Engineer: The target is a ThiamineS family protein from Caldisericota: MTVKVKLYGDYLKYGPEETYINIEDNSTVEDVLNKFGIEERKYIIVLVNLKRAWFDDKLNEGDVVSVFSPVGGG

The starting nanobody, numbered sequentially along the chain, is: QVQLVESGGGLVQPGGSLRLSCAASGFTFSLTIMGWYRQAPGKQRELVARFFPGGFADYADSVKGRFTISGDNAKNTVYLQMNSLKPEDTAVYYCNAYRLSSSRSGPDEEYWGQGTQVTVSS

A model of the two together, with the target as the first chain:
Amino acid sequence: MTVKVKLYGDYLKYGPEETYINIEDNSTVEDVLNKFGIEERKYIIVLVNLKRAWFDDKLNEGDVVSVFSPVGGG
Amino acid sequence: QVQLVESGGGLVQPGGSLRLSCAASGFTFSLTIMGWYRQAPGKQRELVARFFPGGFADYADSVKGRFTISGDNAKNTVYLQMNSLKPEDTAVYYCNAYRLSSSRSGPDEEYWGQGTQVTVSS
């Protein structure tokens, strides 16, 4: 399945601001973070289609995954 | 009681500018995505801009470079500066607050304002 990933702030060190990725069916939010090599997860906020999402939430075709931290510049 | 009140709409000529304000009450801005959406007659409501916790912003492609969203946490207010306005920007503009849950078991909460009309006509 294909999902869109948007990275903000310090997470731009892991990839482009917006990109489409192909992932296995039944992939989770955490699988996406792993694919980008994102290890800084203490204050991470992930949205799926603008809704707060959690690491074990499953993804669907066409989902938009946004990754940021509210404390990045802080 | 959460309330969002938009202001700053009006009639303006093409090429002009307007600044929309959204005053929020009944919650704090922490972990809240503030946004502006618009709806023209006969069209679906569409995203214009979002302002994330941490100070990041998103824009619809049609407004990039012309519109700027900003926030003032001391006043619980977000702004949309609209420059180089075009007739196709004519719409009712709605403020949106999306309050992110702090825990898995808690719900996200979404609130809408009543809208403010923006009309761009020659």

Analyst: All structures here, and all judgments of whether binding rises, falls or holds, are computed rather than measured.

Engineer: If the starting design acquires F52Y and S101A, which way does binding move?

Analyst: Upward, in the prediction, making this the running best. In CDR2, Tyr52 lies against the target's Tyr8 and Phe68, as Phe did. In CDR3, Ala101 keeps the backbone hydrogen bond to target Arg52, which needs no serine hydroxyl. These unchanged contacts don't explain the gain.

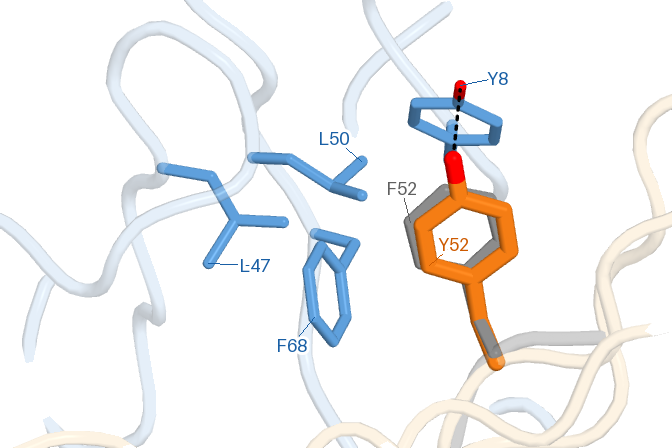
F52Y beside target Tyr8, Leu47, Leu50 and Phe68, with the old side chain gray, the new one orange and target residues blue. These views use one predicted model apiece and draw its polar contacts as dashes; a bond that most other predictions lack is treated as absent in the text.

Engineer: Could I33V weaken the interaction?

Analyst: Unlikely; predicted binding stays similar, and the running best stands. Ile33 in CDR1 only grazes target Leu47, and the shorter Val loses touch. The binder's Tyr52 now reaches Leu47, perhaps compensating, though its Asp108 loses a hydrogen bond to the target's Arg52 backbone.

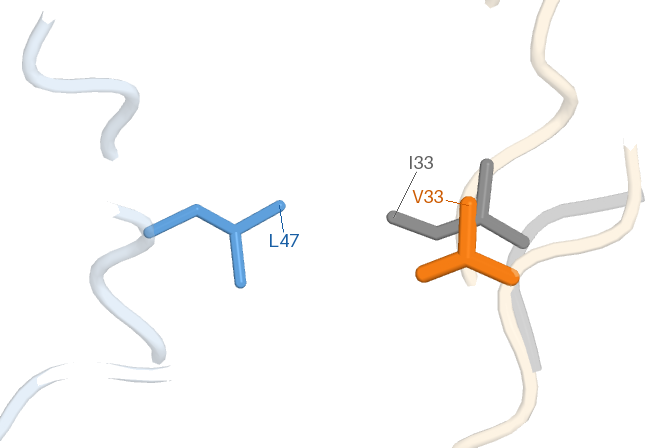
I33V near target Leu47.

Engineer: Is the Y98P mutant an improvement over the running best?

Analyst: No, it's predicted to be a large step backward. Tyr98 in CDR3 rests against target Lys51, but with Pro the nanobody cannot be placed reliably. Proline restricts the backbone and lacks an amide hydrogen, so it may distort the base of the loop.

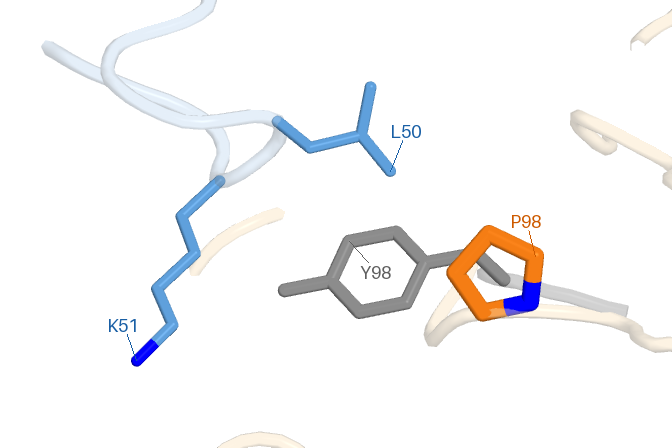
Y98P laid onto the earlier design's pose, near target Leu50 and Lys51.

Engineer: Do Y52R and D58S together hurt binding?

Analyst: Yes, badly, by the prediction, and no dependable complex emerges. In CDR2, Tyr52 covered target Tyr8 and Phe68, while Asp58 formed a salt bridge with target Lys6 and a hydrogen bond to Tyr8. Putting a charge against aromatic rings and removing the lysine's partner could each be costly.

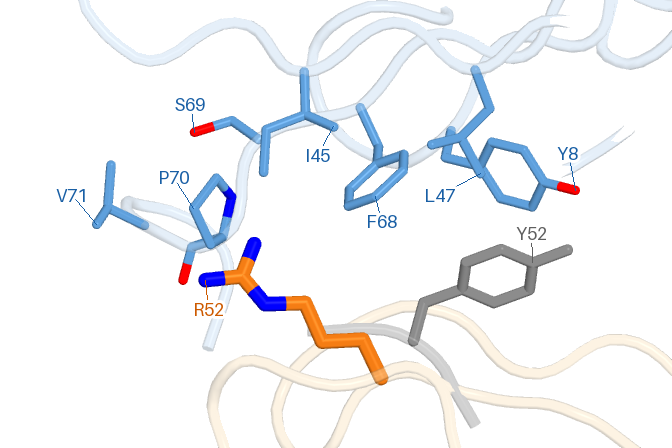
Y52R laid onto the earlier design's pose, near target Tyr8, Leu47 and Phe68.

Engineer: Verdict on L31G with Y98F?

Analyst: Predicted to be detrimental. Phe98 keeps Tyr's contact with target Lys51, while Gly31 in CDR1 gives up Leu's light contacts with target Ile45, Arg52 and Pro70. Lost packing or a looser loop may be responsible, but neither mutation is isolated.

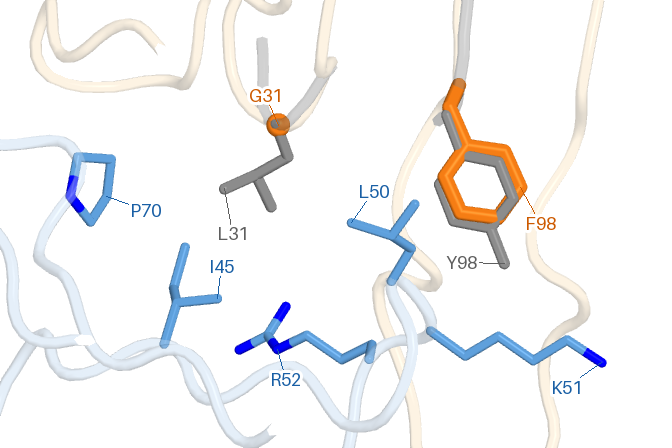
Y98F and L31G among target Ile45, Leu50, Lys51, Arg52 and Pro70.

Engineer: Suppose the running best acquires T32S and S103A. Where does binding go?

Analyst: Downward, most likely. Position 32 in CDR1 makes no lasting target contact either way, and position 103 in CDR3 just brushes target Trp54 before and after. The cause may be indirect: amid other shifts, the binder's Leu100 leaves target Leu47 and its Asp108 loses the bond to target Arg52.

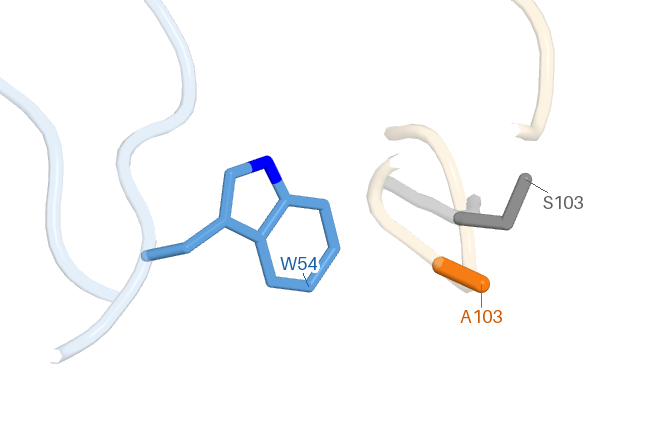
S103A near target Trp54.

Engineer: Could Y98D weaken the interaction?

Analyst: Unlikely; it's expected to stay similar, so the running best is unchanged. Asp98 gives up Tyr's contact with target Lys51, forms no salt bridge with it, and only skims target Leu50. Contacts elsewhere are both gained and lost. The ring appears dispensable here.

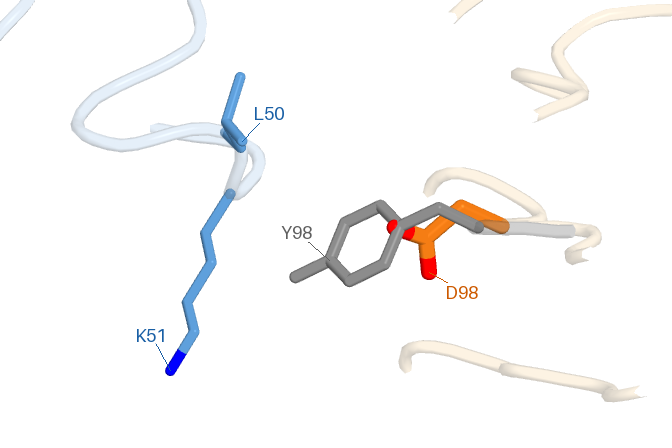
Y98D near target Leu50 and Lys51.

Engineer: Is the mutant with L31N and I33W an improvement?

Analyst: No, it's modelled as far worse, without a trustworthy binding pose. These CDR1 residues lightly touched the target, Leu31 at Ile45, Arg52 and Pro70, and Ile33 at Leu47. Polar Asn may suit that largely hydrophobic surface poorly, or bulky Trp may crowd it.

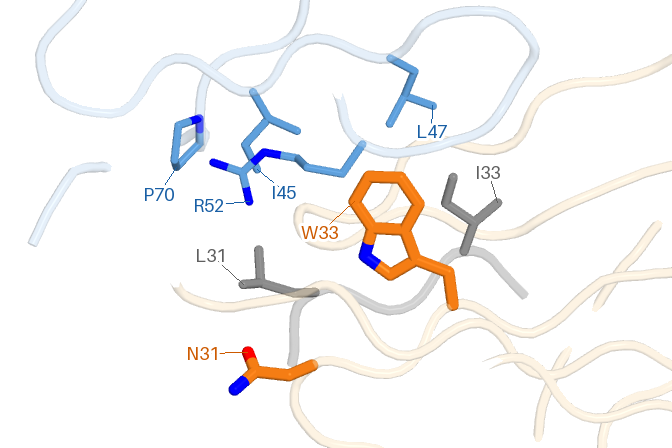
I33W and L31N near target Ile45, Leu47, Arg52 and Pro70.

Engineer: Does Y98L hurt binding?

Analyst: No, it's predicted to help, and becomes the running best. Where Tyr leaned on target Lys51, Leu98 settles against target Leu50, and the binder's Ala101 gains side contact with target Arg52. Leucine against leucine plausibly buries hydrophobic surface that Asp could not.

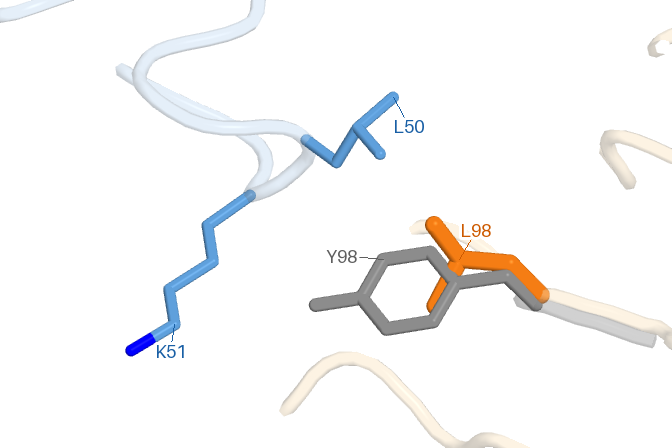
Y98L beside target Leu50 and Lys51.

Engineer: Verdict on F56L with R104G?

Analyst: Severely detrimental in the prediction, which leaves the nanobody's placement uncertain. Phe56 in CDR2 covered target Tyr8, Gly9, Phe68 and Gly73. Arg104 in CDR3 lay against target Trp54 and formed salt bridges with target Asp56 and Asp57. Shrinking both probably loosens separate anchors at once.

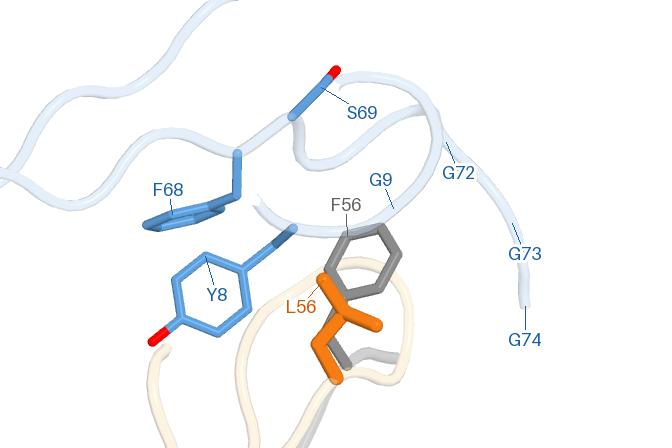
F56L near target Tyr8, Gly9, Phe68 and Gly73.

Engineer: If the running best acquires F56Y and G106E, which way does binding move?

Analyst: Upward, most likely, and both are carried forward. Tyr56 leaves target Gly73 but keeps Tyr8, Gly9 and Phe68, and adds a hydrogen bond to the target's Ser69 backbone. Position 106 in CDR3 has no persistent target contact as Gly or Glu. The new bond is a plausible cause, though Glu106 could contribute indirectly.

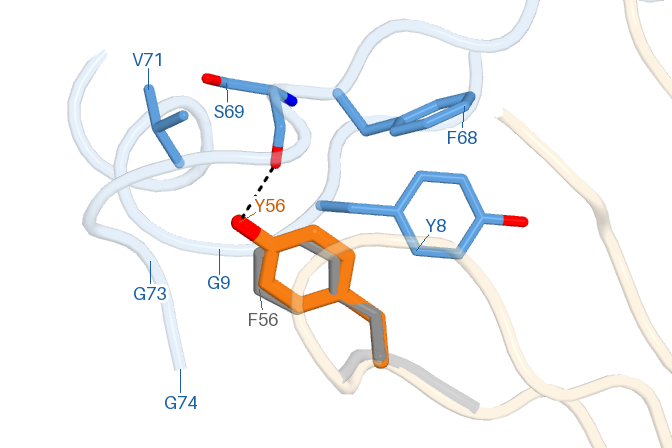
F56Y among target Tyr8, Gly9, Phe68 and Ser69.

Engineer: Could Y52S with R104H weaken the interaction?

Analyst: Yes, it likely weakens it greatly. Tyr52, which by now also hydrogen-bonds to target Tyr8, becomes a Ser that reaches only Phe68. His104 stays against target Trp54, but a hydrogen bond to Asp57 replaces the salt bridges. The binder's Tyr56 also loses its backbone partner. Lost aromatic surface and lost charge may both matter.

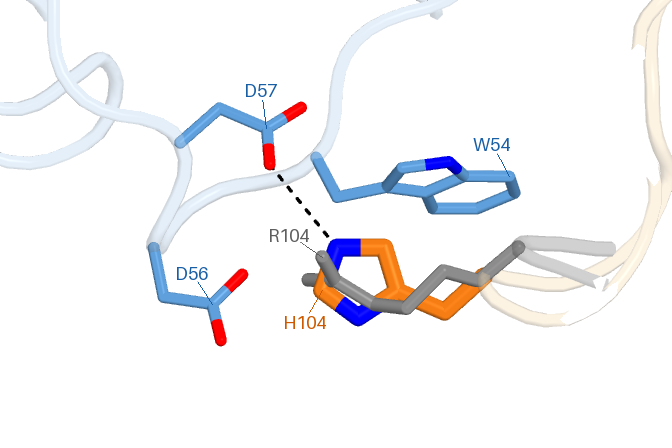
R104H beside target Trp54, Asp56 and Asp57.

Engineer: Is the mutant with Y56F and L98F an improvement?

Analyst: No, it's a predicted step backward. Phe56 keeps the ring contacts but cannot bond to target Ser69, and the binder's Tyr52 loses its hydrogen bond to target Tyr8. Phe98 touches target Lys51 as well as Leu50, so broader contact there evidently doesn't secure a gain.

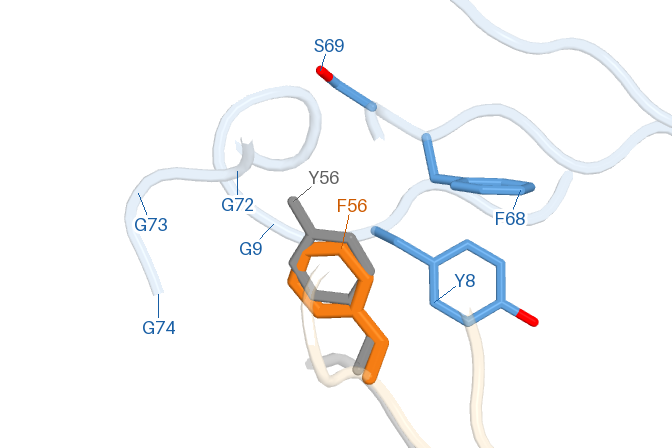
Y56F near target Tyr8, Gly9, Phe68 and Ser69.

Engineer: Do Y56D and S103D hurt binding?

Analyst: No, computed binding is essentially unchanged, and the running best stays. Asp56 loses target Phe68 and Ser69, but still touches Tyr8 and hydrogen-bonds to the Gly9 backbone. Asp103, like Ser, merely brushes target Trp54. The replacement hydrogen bond may help offset the missing ring.

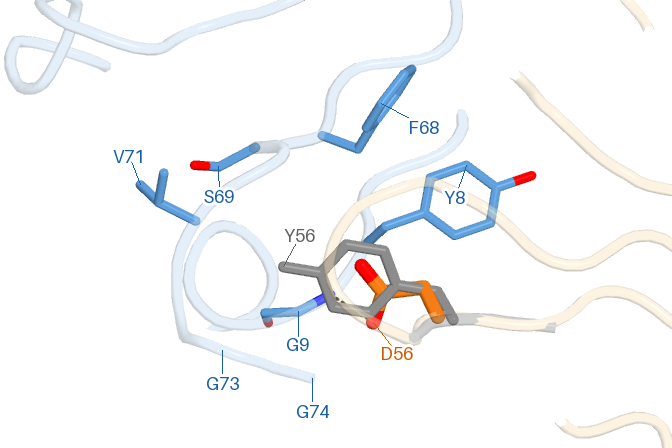
Y56D near target Tyr8, Gly9, Phe68 and Ser69.

Engineer: Verdict on P53I with R104S?

Analyst: Predicted to be strongly detrimental. Pro53 in CDR2 touches target Phe68 and Pro70; Ile keeps only Pro70 and may alter the loop's turn. Ser104 still meets target Trp54 but has no charge to offer Asp56 and Asp57. Their shares of the loss can't be separated.

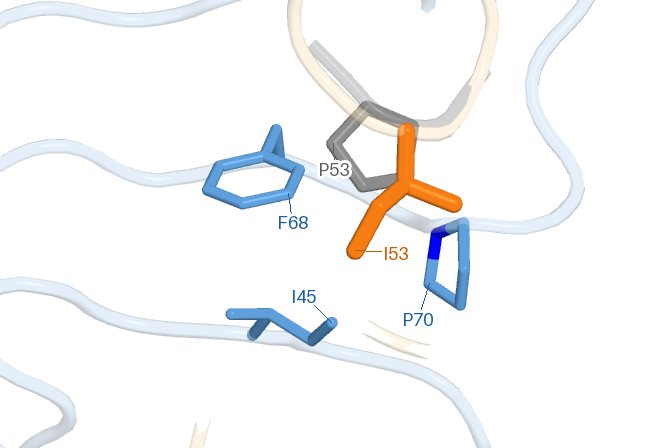
P53I near target Ile45, Phe68 and Pro70.

Engineer: Suppose the running best acquires S103W and R104W. Where does binding go?

Analyst: Sharply downward, in the prediction. Despite its size, Trp103 makes no more of target Trp54 than Ser did. Trp104 lies against that residue but forfeits the salt bridges, and the binder's Leu98 leaves target Leu50. Aromatic bulk seems a poor substitute for charge beside the target's aspartates.

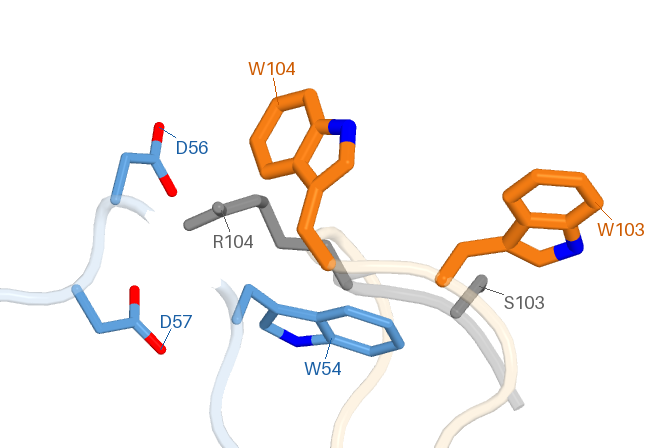
R104W and S103W beside target Trp54, Asp56 and Asp57.

Engineer: Could R50Y with G54N weaken the interaction?

Analyst: Yes, a large loss is expected. In CDR2, Tyr50 touches target Leu50 as Arg did. Gly54 only skimmed target Ser69 and Pro70, whereas Asn bonds to the Ser69 backbone and presses against Pro70. However, the binder's Tyr56 loses Ser69, its Pro53 loses Pro70 and its Asp58 loses packing with target Tyr8. The new contacts may displace better ones.

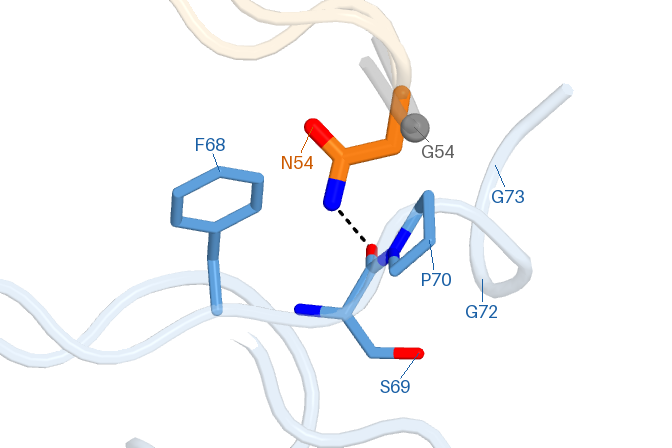
G54N near target Phe68, Ser69 and Pro70.

Engineer: Is the mutant with R104Y and D108E an improvement?

Analyst: No, it's modelled as a step backward. In CDR3, Glu108 preserves Asp's hydrogen bond to the target's Arg52 backbone and adds contact with Lys51. Tyr104 keeps target Trp54 but loses the salt bridges, the likelier cost, although that is an inference.

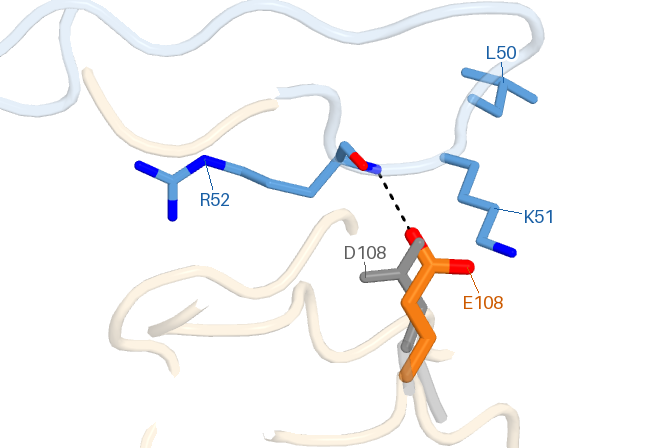
D108E beside target Leu50, Lys51 and Arg52.

Engineer: Does Y56L hurt binding?

Analyst: Yes, it's predicted to. Leu56 retains target Tyr8 and Gly9 but loses Phe68 and the Ser69 hydrogen bond. Unlike Asp, it cannot make a replacement bond, which suggests hydrophobicity alone is insufficient here.

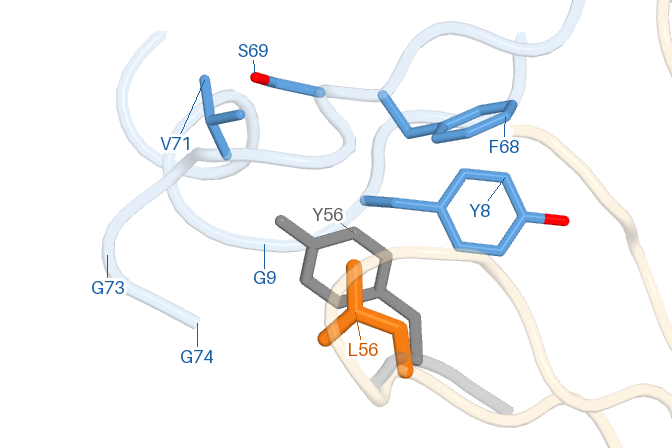
Y56L near target Tyr8, Gly9, Phe68 and Ser69.

Engineer: Which design is best overall?

Analyst: The one carrying F52Y, F56Y, Y98L, S101A and G106E. It has a confidently modelled interface and is predicted to bind far better than the start: QVQLVESGGGLVQPGGSLRLSCAASGFTFSLTIMGWYRQAPGKQRELVARFYPGGYADYADSVKGRFTISGDNAKNTVYLQMNSLKPEDTAVYYCNALRLASSRSEPDEEYWGQGTQVTVSS

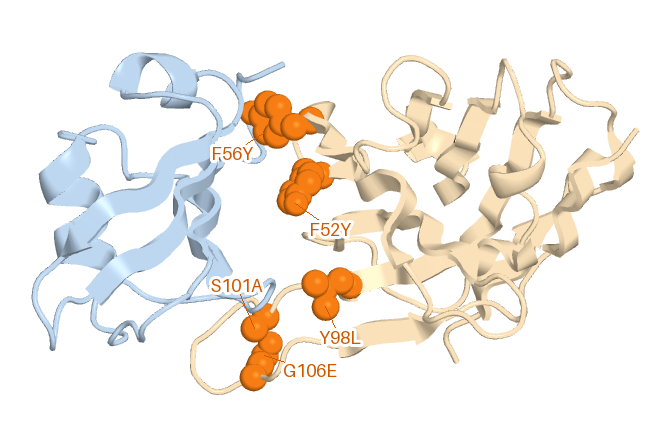
The final complex, with the target pale blue, the binder pale orange and side chains that differ from the start as orange spheres.

Engineer: What does this target want from a binder?

Analyst: The predictions favor CDR2 covering the target's strand residues Tyr8 and Phe68, with Tyr52 and Pro53 providing ring surface and Asp58 pairing with target Lys6. Binder position 56 seems to want a hydrogen bond to the target backbone, from Tyr or, in one paired mutant, Asp.

In CDR3, they favor Leu98 against target Leu50, the clearest single gain, and Leu100 against target Leu47, while Ala101 and Asp108 hydrogen-bond with target Arg52. Arg104 suits target Trp54, Asp56 and Asp57 by combining a long side chain with positive charge. Every mutant replacing it fares worse, though each carries another mutation.

They disfavor Pro at binder position 98 and Leu at 56. On evidence from pairs only, they also argue against small or charged residues at 52, replacing Pro53 or Gly54, losing hydrophobic Leu31, and adding bulk at 33.